The starting design is an antibody Fv directed at a DUF4258 domain-containing protein from Pseudomonadota. Its structures and the effects of every edit come from computer modelling, so they are plausible predictions that no experiment has checked.

Target: MDYRLTPHAAARIAERAIPADWLDATLQEPGQLVELANPRCEYRRVFVRGGRRLLLRVVCEGDLVITALLTSKLAKYGVPES

Starting design: VH: QVQLVQSGAEVKKPGESVKVSCKASGYTFIDYLIHWVRQAPGQGLEWMGWIDPEIDETQYNEKFKGRVTITADKSTSTAYMELSSLRSEDTAVYYCARGEDALDYWGQGTTVTVSS VL: DIQMTQSPSSLSASVGDRVTITCKASQNINDDLAWYQQKPGKAPKLLISSANILHSGVPSRFSGSGSGTDFTLTISSLQPEDFATYFCQQDYKNPYTFGQGTKVEIK

Modelled complex:
């Protein structure tokens, strides 16, 4: 569960104001793990901030984080609203 | 200034395929989804699918899944939509549009006419 | 699929009138609703996102309201350039369906 960030991923995490503890939690205990085009996988976890549910989506190749995205559109990614 | 510029009009026969291009400029291409939406003559709008160019993830309207393929080329900031096994009811204007939430910028549209 | 039903299908109004267009979703879509304006021969233009957020550059006479299943687009004082067809769209879940459209004609 140790991981590395690409320069691109580091920039996206900063731009999107993704907390480091959210990234850590998503990679250690994902709510969903989705296989993408080999060798990529996506780790997904829901967080609450200010009463609002947010989905963190972390795209990896092995232990290398390629990018991370944050969205309030949970149903779009197959996450139950409740 | 955000621009989406689409390829020109196409005239096709039933059973053929069409591939429409959508060249993006004025923003970071991989930051936004590209959606495809069509409009038959005198009709409303119909969502076909989207692609996330950052990760090549796609979603399709089940109505078109199996006939539509959406791709993106990051090096040219261009998205493509290919519709196969064309029928006369596929005659429409095809739009690409940029969206993170709603579709904030649209291409000019590409008219595809399918006639025997 | 989530069905989006607009009312009315068309209307005629005078310059300066308040115009109200409604959009009803067949199930809850939270506030994941957009409004678009389309003029003949042109691509749609975004007016409102997230039910009530005015898109940059859109005149303040346009406003959106509602949540859940019932949504409203209001034009507080209709102008000649507002002759167009208006569409709602839900972006809550695939397929991201549009309403059938409301044609607004200026008397």
């Amino acid at each position: 569960m140790d991981y590395r960030l690409t320069p691109h991923a580091a920039a996206r995490i900063a731009e999107r104001a993704i907390p480091a503890d959210w990234l850590d939690a998503t990679l250690q205990e994902p709510g969903q793990l989705v296989e993408l085009a080999n060798p990529r996988c996506e780790y997904r976890r829901v967080f609450v901030r200010g009463g609002r549910r947010l989905l963190l989506r972390v795209v990896c190749e092995g232990d290398l984080v390629i990018t991370a995205l944050l969205t309030s559109k949970l149903a779009k990614y197959g996450v139950p609203e409740s | 200034q955000v621009q989406l510029v689409q390829s020109g009009a196409e005239v096709k026969k039933p059973g053929e395929s069409v591939k429409v291009s959508c060249k993006a400029s004025g923003y970071t291409f991989i930051d936004y989804l590209i959606h495809w939406v069509r409009q038959a003559p005198g009709q409303g709008l119909e969502w076909m699918g989207w692609i996330d160019p950052e990760i090549d993830e796609t979603q399709y309207n089940e109505k078109f899944k199996g006939r539509v393929t959406i791709t993106a080329d990051k090096s040219t900031s261009t998205a493509y939509m290919e519709l196969s096994s064309l029928r006369s009811e596929d005659t429409a204007v095809y739009y690409c549009a940029r969206g993170e939430d709603a579709l904030d910028y649209w291409g000019q549209g590409t008219t595809v006419t399918v006639s025997s | 699929d989530i069905q989006m039903t607009q009312s009315p299908s068309s209307l005629s109004a005078s310059v300066g009138d308040r115009v109200t267009i409604t959009c009803k979703a067949s199930q809850n879509i939270n506030d994941d609703l957009a409004w678009y304006q389309q003029k003949p021969g042109k691509a749609p233009k975004l007016l409102i996102s997230s039910a009530n957020i005015l898109h940059s550059g859109v005149p303040s006479r346009f406003s959106g309201s509602g949540s859940g299943t019932d949504f409203t687009l209001t034009i507080s004082s209709l102008q000649p350039e507002d002759f167009a067809t208006y569409f709602c769209q839900q972006d809550y879940k695939n397929p991201y369906t549009f309403g059938q459209g409301t044609k607004v004609e200026i008397k």

Antibody residues carry the prefix H: (heavy chain) or L: (light chain) and are numbered sequentially along each chain. Residues without a prefix belong to the target.

The heavy chain faces a cluster of arginines. H:Asp31 pairs with Arg12, H:Glu54 with Arg12 and Arg16, and H:Glu57 with Arg44 and Arg57, while H:Ile55 rests against Val59 and H:Trp50 against Tyr77. In the light chain, L:Asp32 and L:Asp91 form salt bridges to Lys73, L:Tyr92 lies against Ala75 and Glu81, and L:Tyr96 meets Lys76.

Each step is compared with the reference, the best design up to that point.

## Step 1: H:Glu100

What does H:Glu100→Asn do in CDR-H3?

Prediction: The edit is about neutral. The glutamate only grazes Lys76, and the shorter, uncharged asparagine makes a backbone hydrogen bond to it. That bond brings no clear gain, and the starting design remains the reference.

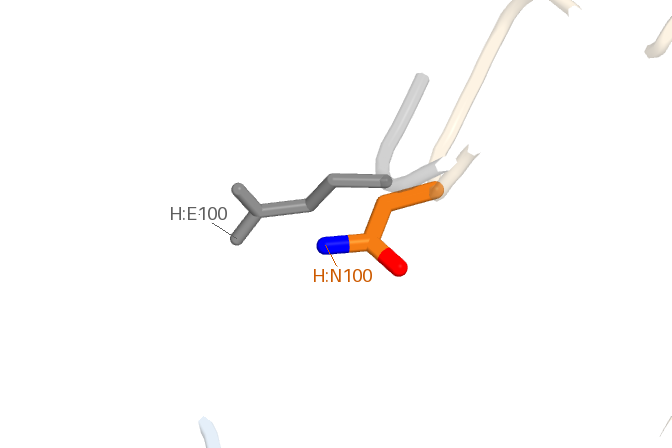
H:Glu100→Asn, with no target residue near enough to draw; close-ups show the old side chain in gray, the new in orange and the target in blue. Only one of the repeated predictions is pictured each time, with dashes for its possible hydrogen bonds; the description keeps to bonds found in a majority of the models.

## Step 2: H:Asp52

How does CDR-H2 respond to H:Asp52→Phe?

Prediction: Computed binding goes up. The aspartate hardly reaches Arg57 and Leu69, whereas the phenylalanine settles against Leu69 on a target strand. Covering a leucine with a hydrophobic ring probably outweighs the losses at Lys73, which no longer touches H:Asp101 or pairs with L:Asp91. H:Phe52 joins the reference.

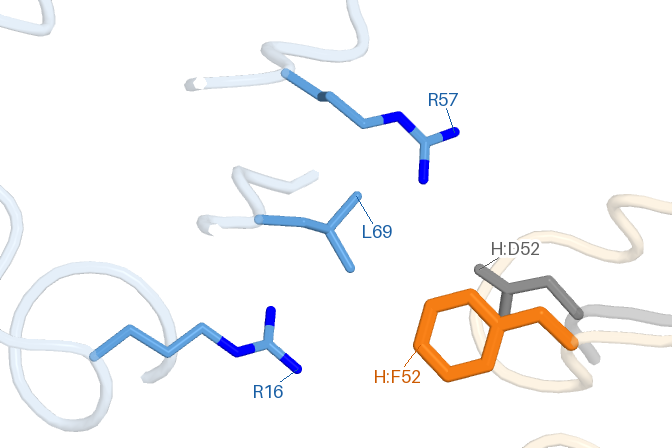
H:Asp52→Phe beside the target's Arg16, Arg57 and Leu69.

## Step 3: H:Asp31 and H:Ile55

What follows from H:Asp31→Ser in CDR-H1 together with H:Ile55→Thr in CDR-H2?

Prediction: Predicted affinity falls sharply, and the model cannot place the antibody reliably. In the reference, H:Asp31 pairs with Arg12 and H:Ile55 sits loosely near Val59, Thr67 and Leu69. Serine gives up the charge and threonine some hydrophobic surface, so either could be responsible. Neither is kept.

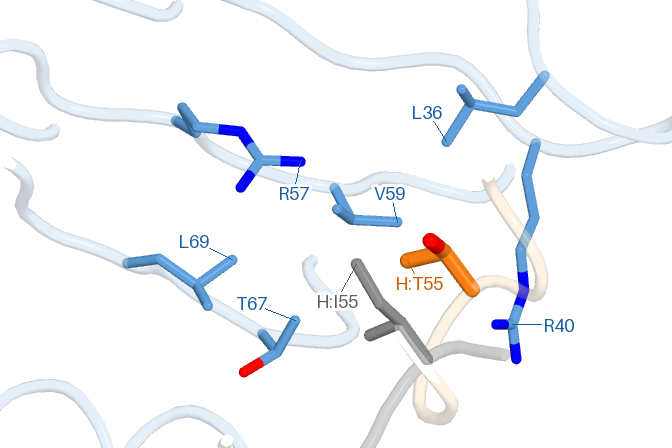
H:Ile55→Thr among the target's Leu36, Arg40, Arg57, Val59, Thr67 and Leu69.

## Step 4: L:Tyr96

What happens with a larger ring in CDR-L3, L:Tyr96→Trp?

Prediction: The variant scores below the reference. Both rings lie against Lys76, and H:Asp101 regains its contact with Lys73. The contacts do not account for the predicted drop, and tyrosine stays.

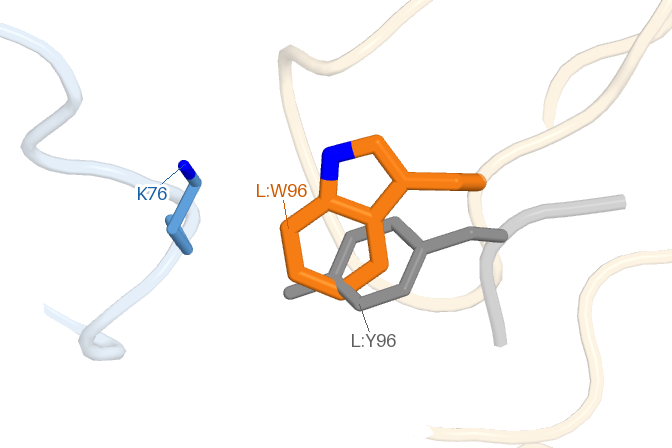
L:Tyr96→Trp next to the target's Lys76.

## Step 5: H:Glu54

What is the effect of H:Glu54→Gln in CDR-H2?

Prediction: It is predicted to be strongly deleterious, leaving no dependable model of the complex. The glutamate bridges Arg12 and Arg16 on a target helix and hydrogen bonds to His8 and Thr67. Glutamine has nearly the same shape and can still hydrogen bond, so the missing negative charge is the likely cause. The edit is dropped.

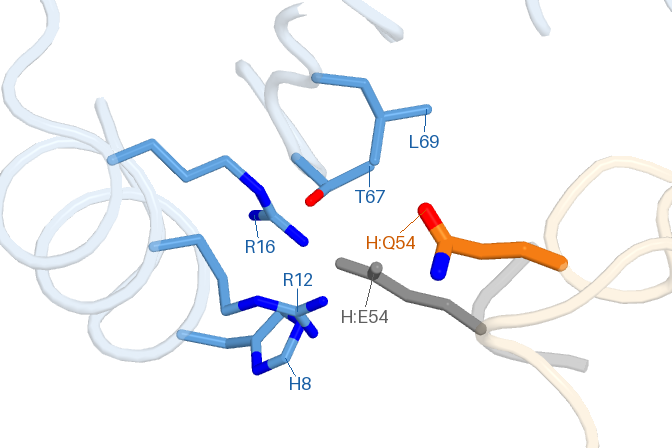
H:Glu54→Gln with the target's His8, Arg12, Arg16, Thr67 and Leu69.

## Step 6: H:Asp101

How does a charge reversal in CDR-H3, H:Asp101→Lys, fare?

Prediction: Computed binding goes down steeply, and the binding mode becomes uncertain. The aspartate forms a salt bridge with Lys76 in the reference. A lysine would remove that attraction and probably be repelled by both Lys76 and nearby Lys73. Aspartate is retained.

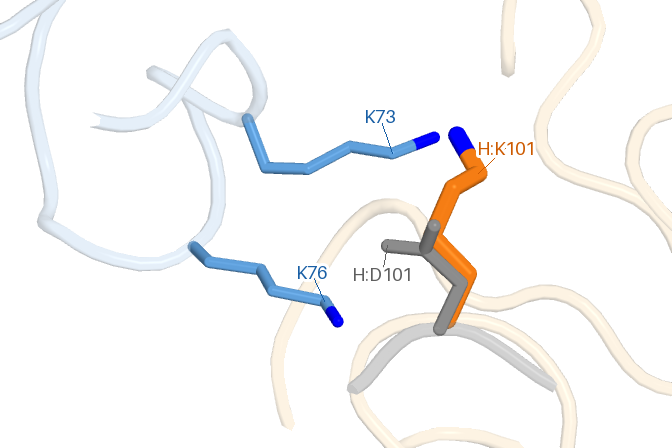
H:Asp101→Lys laid onto the reference pose, near the target's Lys73 and Lys76.

## Step 7: H:Leu33

What does H:Leu33→Glu bring to CDR-H1?

Prediction: Predicted affinity rises substantially. The leucine has no lasting contact with the target, but the glutamate forms a salt bridge with Lys76.

The neighbours adjust too. Lys76 gains contact with H:Trp50 and gives up its backbone hydrogen bond with H:Glu100, its salt bridge with H:Asp101 and its close fit against L:Tyr96. L:Asp91 recovers its salt bridge to Lys73 and adds a backbone hydrogen bond. The new acid seems to offer Lys76 a better-placed partner, and H:Glu33 is carried forward alongside H:Phe52.

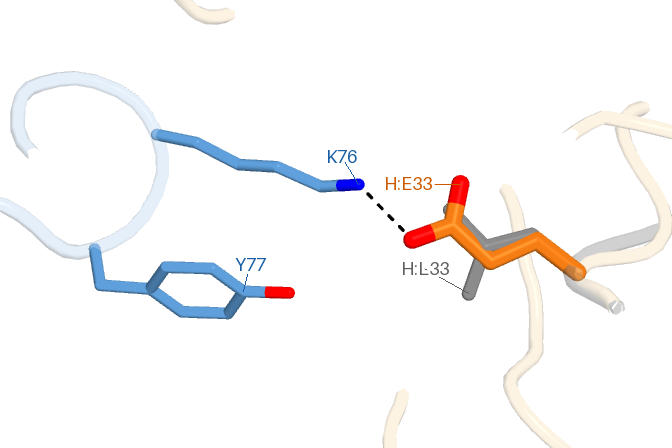
H:Leu33→Glu beside the target's Lys76 and Tyr77.

## Step 8: H:Ile55

What comes of trimming a single carbon with H:Ile55→Val?

Prediction: The edit is predicted to be very harmful, and the model finds no convincing placement. Isoleucine now sits against Val59 on a target strand. The shorter valine may fail to fill that space, though the effect is surprisingly large for so small a change. Isoleucine stays.

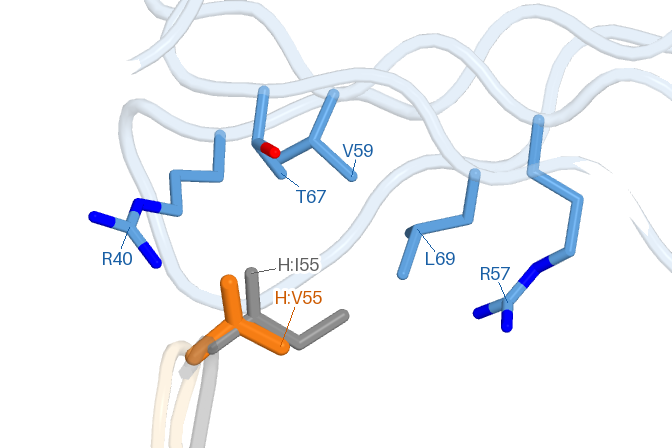
H:Ile55→Val laid onto the reference pose, with the target's Arg40, Arg57, Val59, Thr67 and Leu69.

## Step 9: H:Ile30 and L:Asn30

How do H:Ile30→Thr in CDR-H1 and L:Asn30→Asp in CDR-L1 work out together?

Prediction: The pair scores far below the reference. H:Ile30 brushes His8 and Arg12, L:Asn30 brushes Glu81, and neither replacement keeps a stable contact.

The antibody shifts, and H:Glu54 loses His8 and Arg12. New hydrogen bonds from H:Asp31 to His8 and from H:Glu33 to Tyr77 apparently do not compensate. The shift cannot be assigned to either edit alone, and both are discarded.

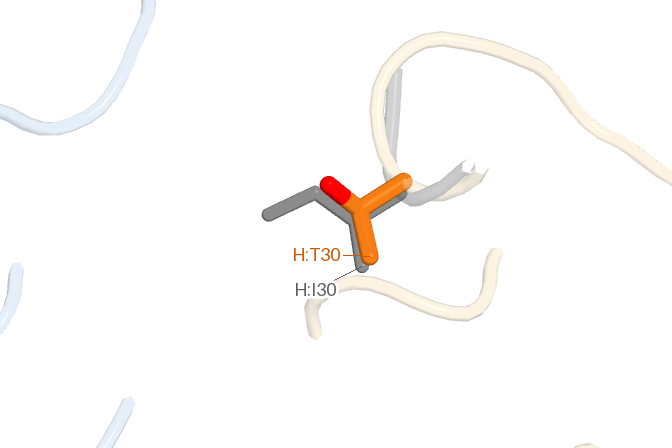
H:Ile30→Thr, with the old binder laid onto the new pose and no target residue near enough to draw.

## Step 10: H:Glu33 and L:Tyr92

What about H:Glu33→Val combined with L:Tyr92→His in CDR-L3?

Prediction: Computed binding goes down by a wide margin. Valine cannot form the salt bridge to Lys76, which returns to H:Glu100 and L:Tyr96. Histidine keeps the tyrosine's contact with Ala75 but not with Glu81. Given step 7, the lost acid is a likely contributor, although histidine may add to the cost. The reference is unchanged.

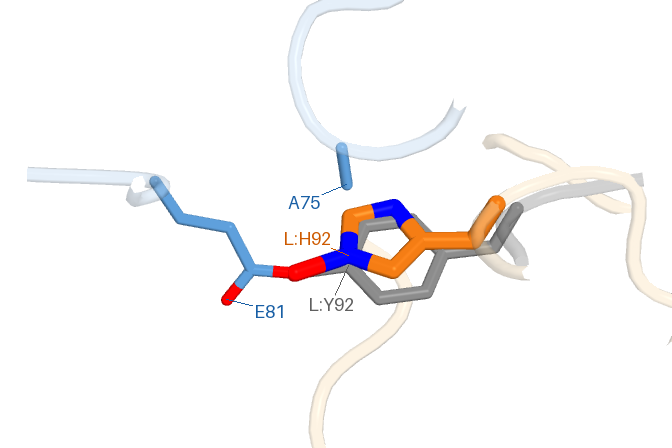
L:Tyr92→His with the target's Ala75 and Glu81.

## Step 11: H:Glu33 and L:Tyr96

What do two tryptophans, H:Glu33→Trp and L:Tyr96→Trp, do?

Prediction: Together they are predicted to be highly deleterious. Both rings press against Lys76, replacing the glutamate's salt bridge and the tyrosine's light touch. L:Tyr92 gains a backbone-to-backbone hydrogen bond with Lys76, and L:Lys93 reaches Ala75. Extra packing seems a poor substitute for charge pairing, though the edits' separate effects are unresolved. Neither is adopted.

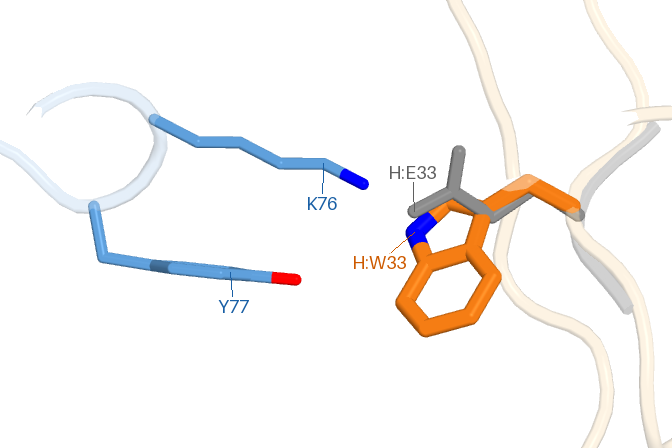
H:Glu33→Trp near the target's Lys76 and Tyr77.

## Step 12: L:Tyr92

How does an acid fare in CDR-L3, with L:Tyr92→Asp?

Prediction: Predicted affinity falls. The tyrosine covers Ala75 and Glu81, while the short aspartate holds on to neither, and L:Asp91 loses its backbone hydrogen bond to Lys73. This spot probably suits a broad ring better than a negative charge near Glu81. Tyrosine remains.

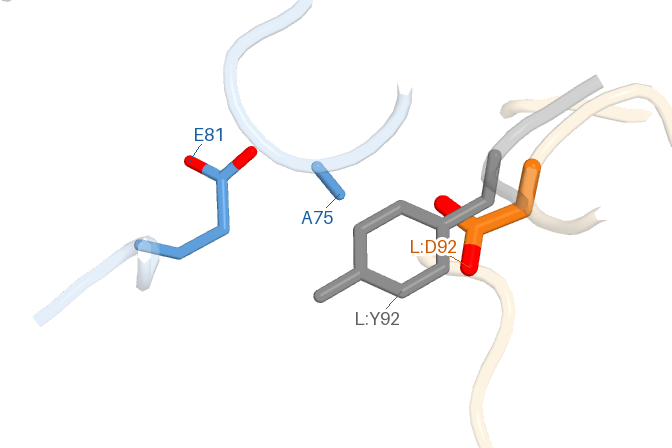
L:Tyr92→Asp beside the target's Ala75 and Glu81.

## Step 13: H:Ile30

What changes with H:Ile30→Phe?

Prediction: This variant scores well below the reference, a large predicted loss. Where isoleucine only skims His8, phenylalanine leans against it, and H:Thr28 and H:Asp31 also close in on that histidine. But the antibody moves, and H:Glu54 again loses His8 and Arg12.

Step 9 shows the same losses with a smaller residue here, which suggests that isoleucine's particular shape helps keep H:Glu54 in position. The edit is set aside.

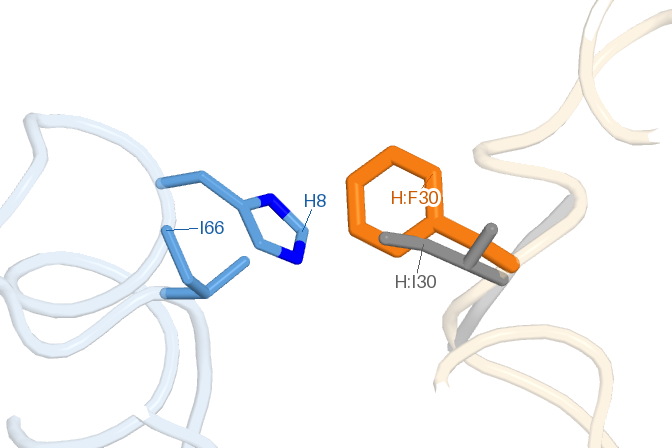
H:Ile30→Phe near the target's His8 and Ile66, with the old binder laid onto the new pose.

## Step 14: H:Ile30 and H:Ile55

What results from pairing H:Ile30→Thr with H:Ile55→Trp?

Prediction: Computed binding goes down heavily, with no trustworthy arrangement of the complex. The edits remove one isoleucine at the edge of His8 and Arg12 and another against Val59. Tryptophan may be too bulky for the latter site, but H:Thr30 also appears in the poorly scoring step 9, so the cause is ambiguous. Both isoleucines are kept.

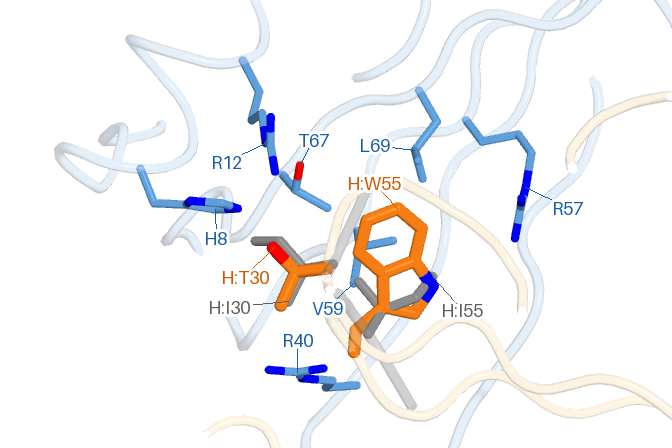
H:Ile55→Trp and H:Ile30→Thr laid onto the reference pose, with the target's His8, Arg12, Arg40, Arg57, Val59, Thr67 and Leu69.

## Step 15: H:Glu100 and L:Tyr96

How do H:Glu100→Asn and L:Tyr96→Trp behave together in the current reference?

Prediction: The combination is predicted to be beneficial. H:Glu100 has no persistent contact and L:Tyr96 only grazes Lys76, whereas asparagine makes a backbone hydrogen bond to that lysine and tryptophan lies against it. H:Asp101 gains a salt bridge to Lys73. The L:Tyr92 backbone bond to Lys76 and the L:Lys93 contact with Ala75 appear as in step 11, this time with H:Glu33 intact.

Singly, in earlier references, these edits are predicted to be neutral and harmful, respectively. They may need each other, or H:Glu33, to pay off. Both are kept.

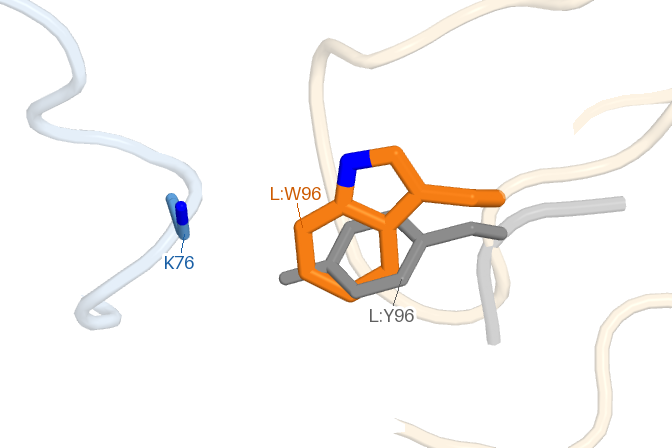
L:Tyr96→Trp against the target's Lys76.

## What this target wants

The best design carries H:Leu33→Glu, H:Asp52→Phe, H:Glu100→Asn and L:Tyr96→Trp. Its predicted binding is far better than the starting design's, and its interface is modelled with confidence.

Final design: VH: QVQLVQSGAEVKKPGESVKVSCKASGYTFIDYEIHWVRQAPGQGLEWMGWIFPEIDETQYNEKFKGRVTITADKSTSTAYMELSSLRSEDTAVYYCARGNDALDYWGQGTTVTVSS VL: DIQMTQSPSSLSASVGDRVTITCKASQNINDDLAWYQQKPGKAPKLLISSANILHSGVPSRFSGSGSGTDFTLTISSLQPEDFATYFCQQDYKNPWTFGQGTKVEIK

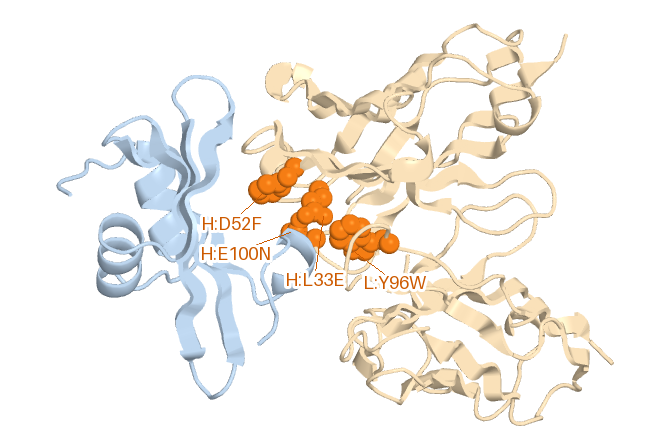
The final complex, with the target in pale blue, the binder in pale orange and the changed side chains as orange spheres.

Above all, the predictions favor acids placed against the target's basic residues: H:Glu54 between Arg12 and Arg16, and H:Glu33 at Lys76. H:Asp31 adds a salt bridge to Arg12 and H:Glu57 one to Arg57, while H:Asp101, L:Asp32 and L:Asp91 surround Lys73.

They also favor well-fitted hydrophobic side chains, with H:Phe52 on Leu69, H:Ile55 on Val59 and L:Tyr92 across Ala75 and Glu81. With its charge paired, Lys76 accommodates the rings of H:Trp50 and L:Trp96 and a backbone hydrogen bond with H:Asn100.

They argue against neutralizing H:Glu54 or H:Glu33, putting a positive charge at H:101 or an acid at L:92, and resizing H:Ile55 or H:Ile30, even though H:Ile30 makes only marginal contact with the target.